Q: The target is a flavodoxin from Bacteroidota, with this sequence: MKKIGIFYGSSTGTTQELAGQIAQRLGVAPGDVHDIASTDVAQLEAYEVLLLGTSTWGAGDLQDDWQDFVDRLAAKDLSGKVVGLFGCGDSYTYDTTFCDGIGRLYEALRETGCRFCGAYIPQDYHFSASMALVQGQLVGLAADQENESEKTSARMEAWIEAMSEAL

The starting minibinder is: SEEKEKKLAKKYLRKGKDIIKLSRSKVSREELEKKIKKKLDIARRKGVSDEIIKELYEIIMEYLNQ

This is the structural model for those sequences.
Amino acid sequence: MKKIGIFYGSSTGTTQELAGQIAQRLGVAPGDVHDIASTDVAQLEAYEVLLLGTSTWGAGDLQDDWQDFVDRLAAKDLSGKVVGLFGCGDSYTYDTTFCDGIGRLYEALRETGCRFCGAYIPQDYHFSASMALVQGQLVGLAADQENESEKTSARMEAWIEAMSEAL
Amino acid sequence: SEEKEKKLAKKYLRKGKDIIKLSRSKVSREELEKKIKKKLDIARRKGVSDEIIKELYEIIMEYLNQ
């Protein structure tokens, strides 16, 4: 199994909690789960698989810690790295911008040479549009912990299944 | 903690205003009020005090009434 690092940006703790659930499910040690607010971008170099998590603020904005960090990450050559994306959103309040933060990370990292993984067809979701929806697939684990937390386990399994060959 | 409560209050104030901005042309005022109350109930369950919830509701409803 490739070495996995989990990196999250979280303002009120929801994405941090999701990162912990992913770490537990994948057997990622606590020392390999990082809050980007206190992380040097060079630390990502130690991992073959980067699981990158963000919440979405307001009507589609990227989480604050990510807004600067993503530019530094996008300037790196990520050839040979596998990237999985995850994030939290509120599909009941923001149904046309649900988890847009995931989509913004996806777009920011397109030219880095990384291999994205984990895209899956959304099932049983309450949203009408998202930047995370690319060609009919969610390009990362789009979790609605506030309104639909009981569905997160099944959504996480779909995401993990979709990236299993790249791990 | 007081800092976590402050962040939650800011988050749910923004959500309340966004519900109005995104939905007032699509649903009745009664439905808007129900959506707002539901979000504030979530904030209360996450630890925001009843005193602050009342203040948030008053601010959000003032925004709706303009």

A: All structures and binding outcomes here are a model's predictions, not measurements.

Q: On the binder, rate tryptophan in place of Tyr12, glutamate in place of Lys39 and methionine in place of Lys46 for affinity.

A: Strongly negative, most likely, with no reliable binding pose. In the starting design, our reference, Tyr12 hydrogen-bonds to the target's Glu146, and Lys39, on the second helix, forms salt bridges with the target's Asp90 and Glu146. Glutamate there could be repelled, though the changes aren't separated.

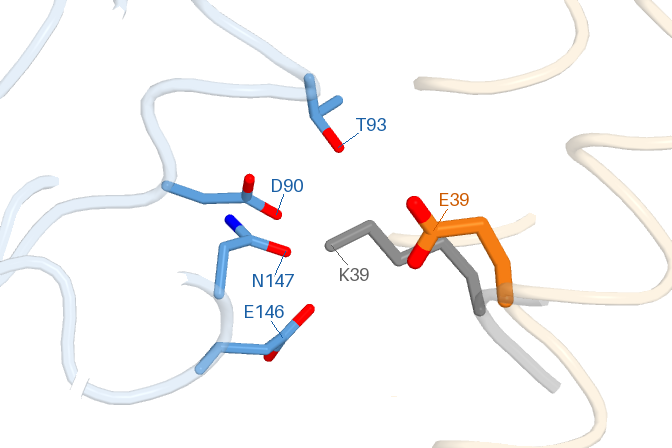
Glutamate in place of Lys39, overlaid on the reference pose (old side chain gray, new orange), with target residues Asp90, Glu146 and Asn147 in blue. The close-ups each come from a single predicted structure, whose polar contacts are dashed; the text follows the consensus of the predictions, so the two can differ.

Q: Is arginine in place of Lys15 an improvement or a regression?

A: A predicted regression. The binder's Lys15, on the first helix, pairs with the target's Asp90 and Glu146. Arginine keeps both salt bridges and also touches the target's Thr93, so the contacts don't explain the loss.

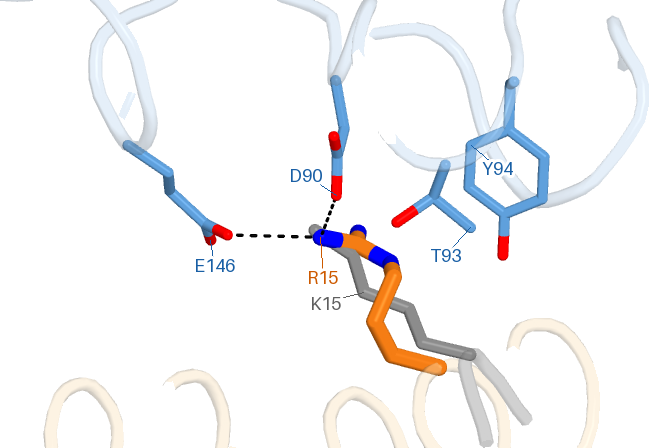
Arginine in place of Lys15, beside target Asp90, Thr93, Tyr94 and Glu146.

Q: What's the verdict on histidine in place of Tyr12?

A: Unfavourable, with far weaker predicted binding and no dependable pose. Tyrosine both packs against and hydrogen-bonds to the target's Glu146; the shorter histidine may be unable to do both.

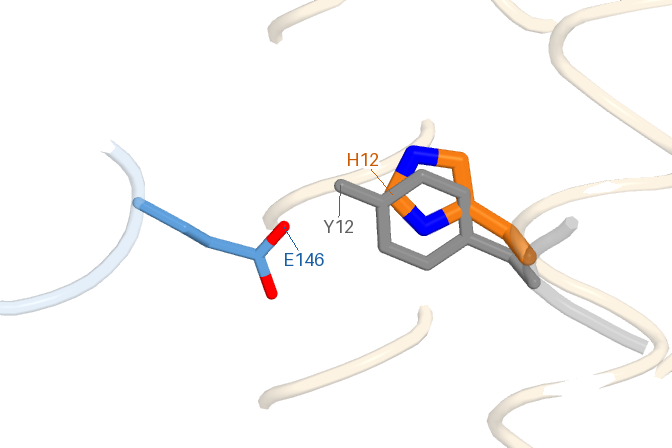
Histidine in place of Tyr12, overlaid on the reference pose near target Glu146.

Q: Could tyrosine in place of Lys11 cost the binder some grip?

A: No, the modelled grip tightens. This first-helix position gives up a hydrogen bond to the target's Thr12 but still packs there, and now meets the target's Trp57, plausibly a good partner for an aromatic ring. The binder's Lys46 also gains a hydrogen bond to the target's Thr14. This becomes the reference.

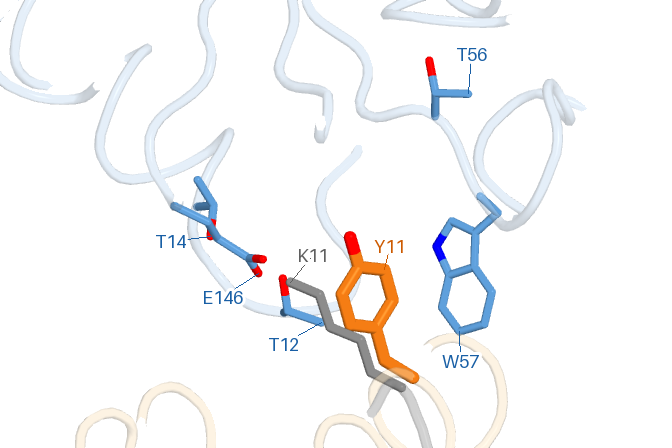
Tyrosine in place of Lys11, near target Thr12 and Trp57.

Q: Would isoleucine in place of Leu8, glutamate in place of Asp18 and arginine in place of Lys46 be worth keeping?

A: No, predicted binding declines sharply. Ile8 only grazes the target's Thr12, where leucine packed, and the binder's Lys15 stops packing against the target's Asp90. Glu18 keeps aspartate's hydrogen bond to the target's Tyr94, and Arg46 adds hydrogen bonds to the target's Thr12. Poorer packing may outweigh that gain.

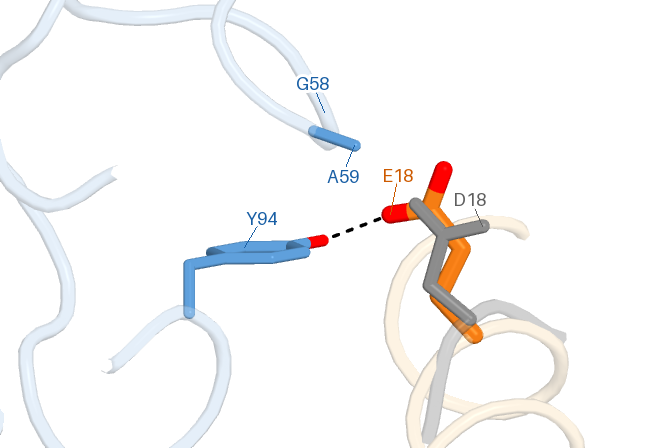
Glutamate in place of Asp18, near target Gly58, Ala59 and Tyr94.

Q: Is phenylalanine in place of Tyr12, with arginine in place of Asp18, deleterious to binding?

A: Yes, severely, by prediction, and no convincing pose emerges. Phenylalanine lacks the hydroxyl for bonding to the target's Glu146, while arginine puts a long, positive side chain where aspartate met the target's Tyr94. Either could be responsible.

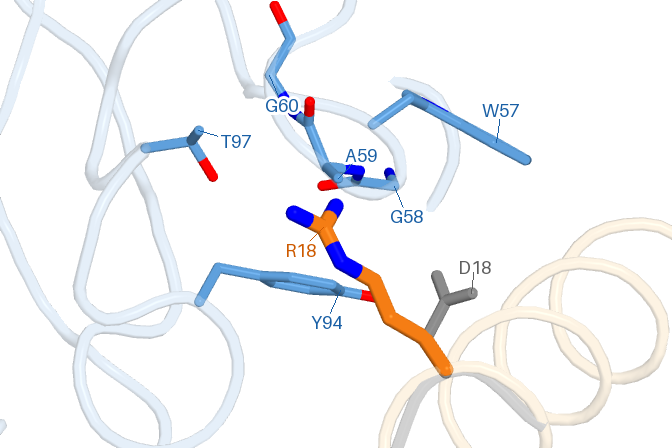
Arginine in place of Asp18, overlaid on the reference pose near target Trp57 and Tyr94.

Q: Rate tyrosine in place of Arg14, threonine in place of Lys15 and leucine in place of Lys39.

A: Very negative, most likely, and the pose becomes uncertain. Arg14 pairs with the target's Asp61, and both lysines with its Asp90 and Glu146. Removing all that positive charge probably leaves the acidic surface without partners.

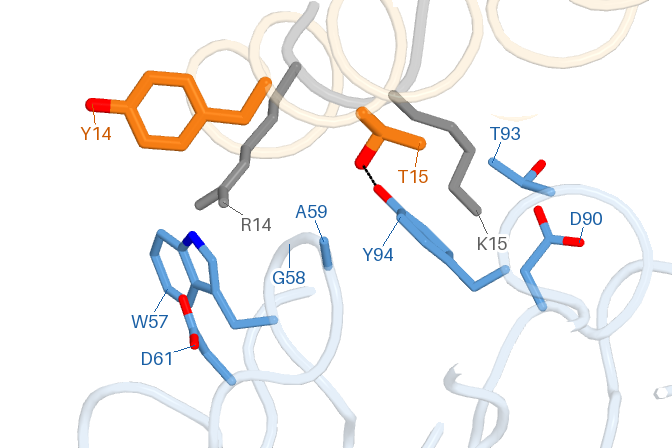
Threonine in place of Lys15 and tyrosine in place of Arg14, near target Asp61, Asp90 and Tyr94.

Q: Is arginine in place of Lys39 an improvement or a regression?

A: Neither; it is predicted to perform on par. Arginine keeps lysine's salt bridges to the target's Asp90 and Glu146 and the hydrogen bond to its Asn147, suggesting either positive side chain serves. The reference stays.

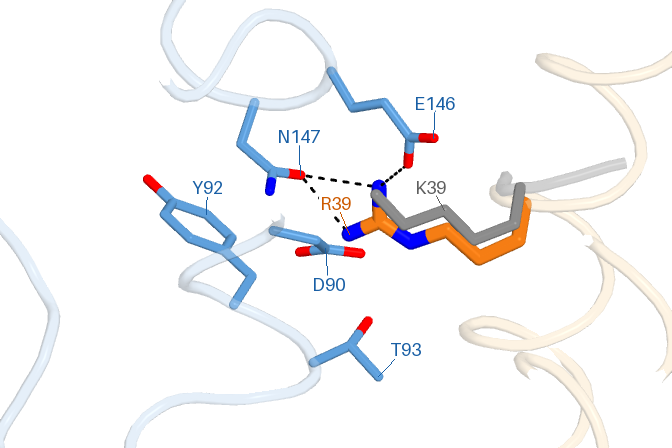
Arginine in place of Lys39, near target Asp90, Glu146 and Asn147.

Q: What's the verdict on alanine in place of Lys7 together with arginine in place of Lys39?

A: Favourable: computed binding improves. Ala7 packs against the target's Ser11, which lysine only brushed. Arg39 adds a hydrogen bond to the target's Thr93, and the binder's Lys46 gains a salt bridge to the target's Glu146. Since Arg39 alone was neutral, alanine seems to make the difference, perhaps by allowing a closer fit. Both changes enter the reference.

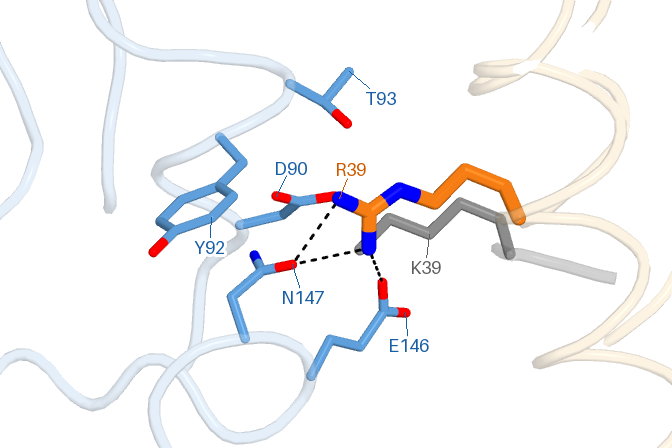
Arginine in place of Lys39, near target Asp90, Thr93, Glu146 and Asn147.

Q: Could lysine in place of Leu8, tryptophan in place of Tyr12 and leucine in place of Ile19 cost some grip?

A: Yes, the predicted grip loosens. Lys8 and Leu19 keep the packing on the target's Thr12 and Thr93, respectively. The target's Glu146 still touches Trp12, but loses its hydrogen bond to that position and its salt bridges to the binder's Arg39 and Lys46. A new hydrogen bond from the binder's Tyr11 apparently can't compensate.

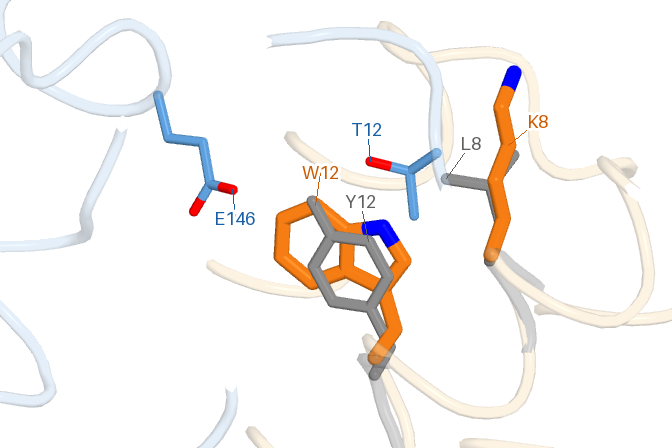
Tryptophan in place of Tyr12 and lysine in place of Leu8, near target Thr12 and Glu146.

Q: Would glutamine in place of Arg14 be worth keeping?

A: Not especially; predicted binding barely changes. Glutamine still rests against the target's Gly58 but loses the salt bridge to its Asp61, which therefore looks dispensable. The reference keeps arginine.

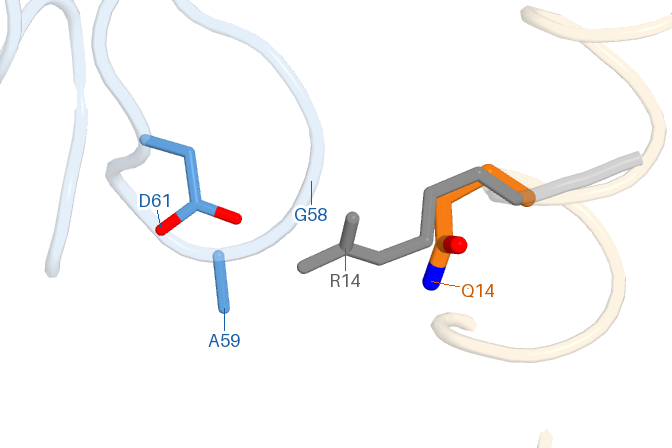
Glutamine in place of Arg14, near target Gly58 and Asp61.

Q: Is it deleterious to put glycine in place of Asp18, leucine in place of Ile19 and tyrosine in place of Lys46?

A: Yes, highly deleterious in the model, with no trustworthy pose. Glycine removes the side chain meeting the target's Tyr94 and may weaken the first helix, while tyrosine cannot replace lysine's salt bridge to the target's Glu146. Each change's share is unknown.

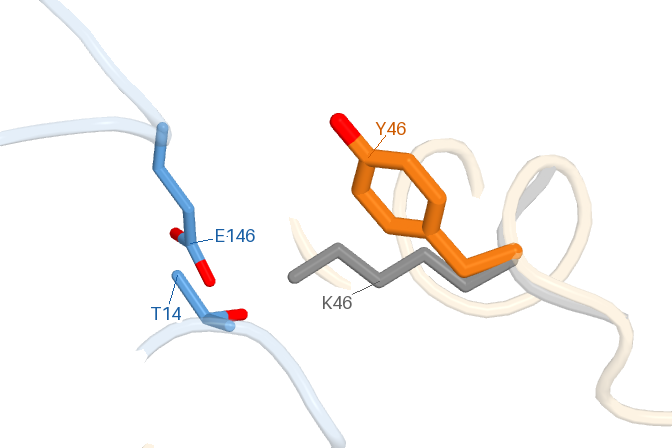
Tyrosine in place of Lys46, overlaid on the reference pose near target Thr14 and Glu146.

Q: Rate lysine in place of Tyr12 with alanine in place of Lys46.

A: Strongly negative, most likely; the model can't settle on a pose. Both original residues engage the target's Glu146. Lysine's charge might suit that acid, but apparently doesn't make up for losing both tyrosine's ring and the charge at position 46.

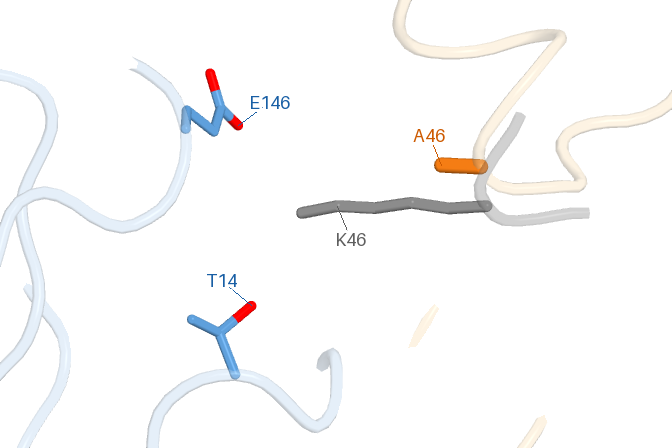
Alanine in place of Lys46, overlaid on the reference pose near target Thr14 and Glu146.

Q: Do phenylalanine in place of Leu8, lysine in place of Tyr11 and glutamate in place of Ile42 make an improvement or a regression?

A: A large predicted regression, without a reliable pose. Lys11 undoes the earlier aromatic gain, Phe8 adds bulk beside the target's Thr12, and Glu42 puts a negative charge where isoleucine packed against the target's Glu146. All could contribute.

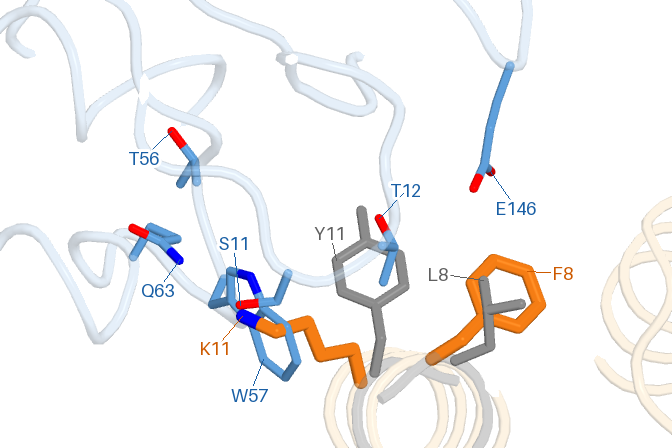
Lysine in place of Tyr11 and phenylalanine in place of Leu8, overlaid on the reference pose near target Thr12 and Trp57.

Q: What's the verdict on glutamine in place of Arg39?

A: Unfavourable, with weaker predicted binding. Glutamine only skims the target's Asp90, Thr93 and Glu146, losing arginine's salt bridges and hydrogen bonds, and the binder's Ile42 stops packing against that glutamate. This position appears to need a long, positive side chain.

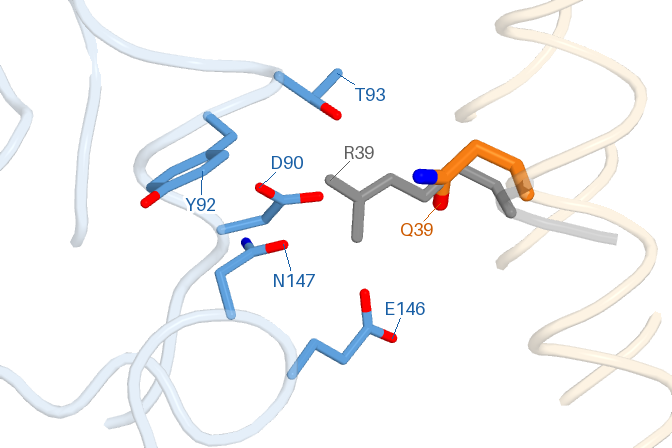
Glutamine in place of Arg39, near target Asp90, Thr93 and Glu146.

Q: Could phenylalanine in place of Arg14 and histidine in place of Ile42 cost some grip?

A: Yes, the modelled grip loosens greatly, leaving the pose in doubt. Arg14's charge seemed dispensable, so the trouble may be a bulky ring beside the target's Gly58, or histidine fitting less well than isoleucine against its Glu146.

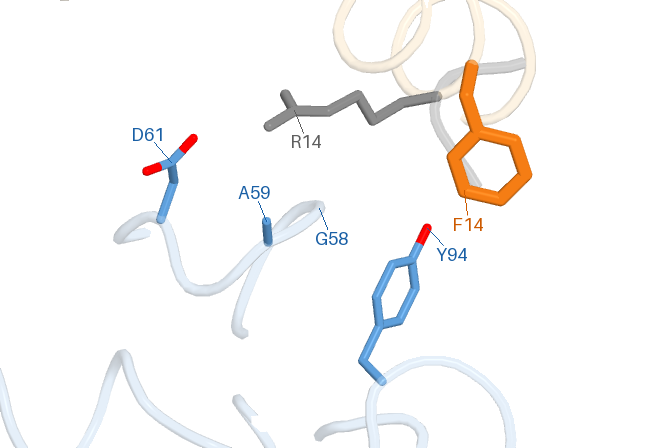
Phenylalanine in place of Arg14, near target Gly58, Asp61 and Tyr94.

Q: Would glutamine in place of Arg14, arginine in place of Lys46 and glutamate in place of Lys54 be worth keeping?

A: Yes, predicted binding improves, and all three join the reference. Gln14 loses the salt bridge to the target's Asp61 and only brushes its Gly58 and Tyr94. Arg46 hydrogen-bonds to the target's Thr14 instead of pairing with its Glu146, which the binder's Arg39 now packs against. Glu54, on the third helix, makes no lasting contact. Gln14 alone was neutral, so the other changes probably matter, but can't be separated.

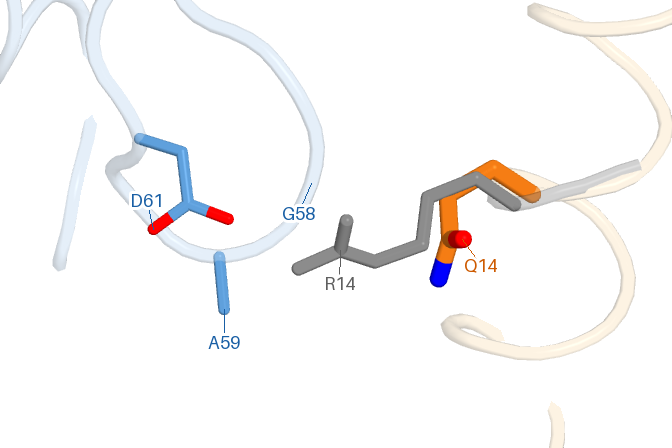
Glutamine in place of Arg14, near target Gly58, Ala59 and Asp61.

Q: Is it deleterious to put alanine in place of Glu2, asparagine in place of Ser23 and phenylalanine in place of Lys38?

A: No, it is predicted to be advantageous, and this becomes the reference. None of these positions steadily touches the target before or after, and the binder's Arg39 stops packing against the target's Glu146, so the contacts leave the gain unexplained.

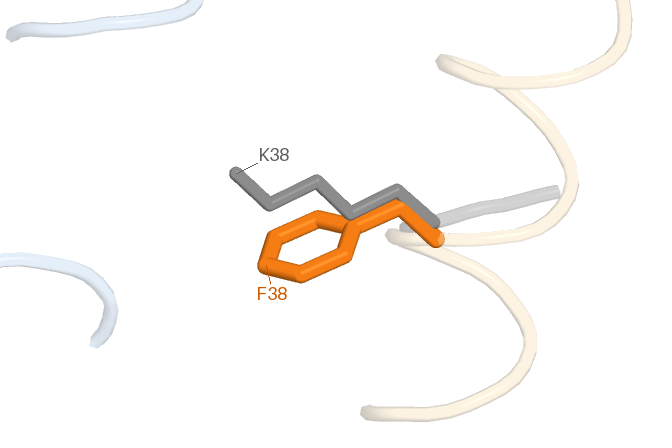
Phenylalanine in place of Lys38, with no target residue close enough to draw.

Q: Rate tyrosine in place of Lys4, leucine in place of Lys15 and histidine in place of Ile42.

A: Strongly negative, most likely. Tyr4 gains packing on the target's Thr12 and His42 a hydrogen bond to its Glu146. However, Leu15 loses the salt bridges to the target's Asp90 and Glu146, and the binder's Tyr12 stops packing against that glutamate. The lost charge is a plausible cause, though not isolated.

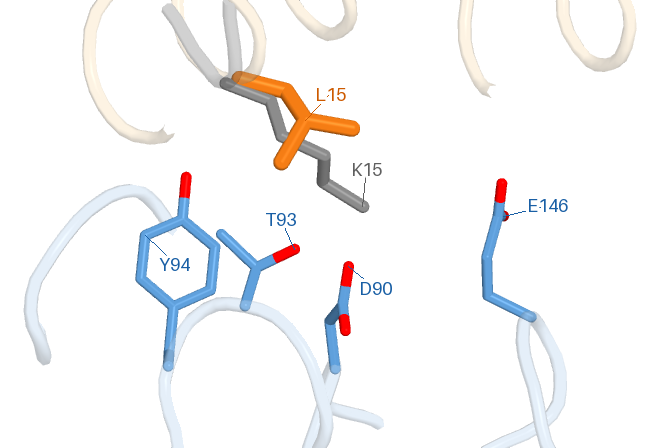
Leucine in place of Lys15, near target Asp90, Thr93, Tyr94 and Glu146.

Q: Which design is best overall?

A: The current reference, predicted to bind far better than the start, with a confidently modelled interface. It carries forward Ala2, Ala7, Tyr11, Gln14, Asn23, Phe38, Arg39, Arg46 and Glu54.

Its sequence is: SAEKEKALAKYYLQKGKDIIKLNRSKVSREELEKKIKFRLDIARRRGVSDEIIEELYEIIMEYLNQ

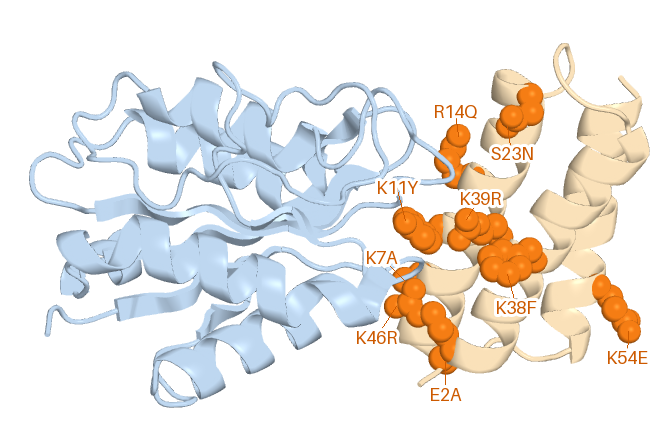
The final complex, target pale blue and binder pale orange, with side chains that differ from the start as orange spheres.

Q: What does this target want from a binder?

A: The predictions favour positive charge facing the target's Asp90 and Glu146: lysine specifically at binder position 15, and lysine or arginine at 39. They favour tyrosine at 12, bonding to that same glutamate, and at 11, packing against the target's Thr12 and Trp57.

Around these, with less direct evidence, the best design has a small Ala7, Leu8 against the target's Thr12, Asp18 and Leu22 against its Tyr94, Ile42 against its Glu146, and Arg46 hydrogen-bonding to its Thr12 and Thr14. Binder position 14 can do without its charge.

The predictions argue against replacing the binder's Tyr12, lengthening Lys15 to arginine, or removing the charge at 15 or 39. Aromatic rings at 14, uncharged residues at 46 and replacements for Leu8, Asp18 or Ile42 also fare poorly, though only ever alongside other changes.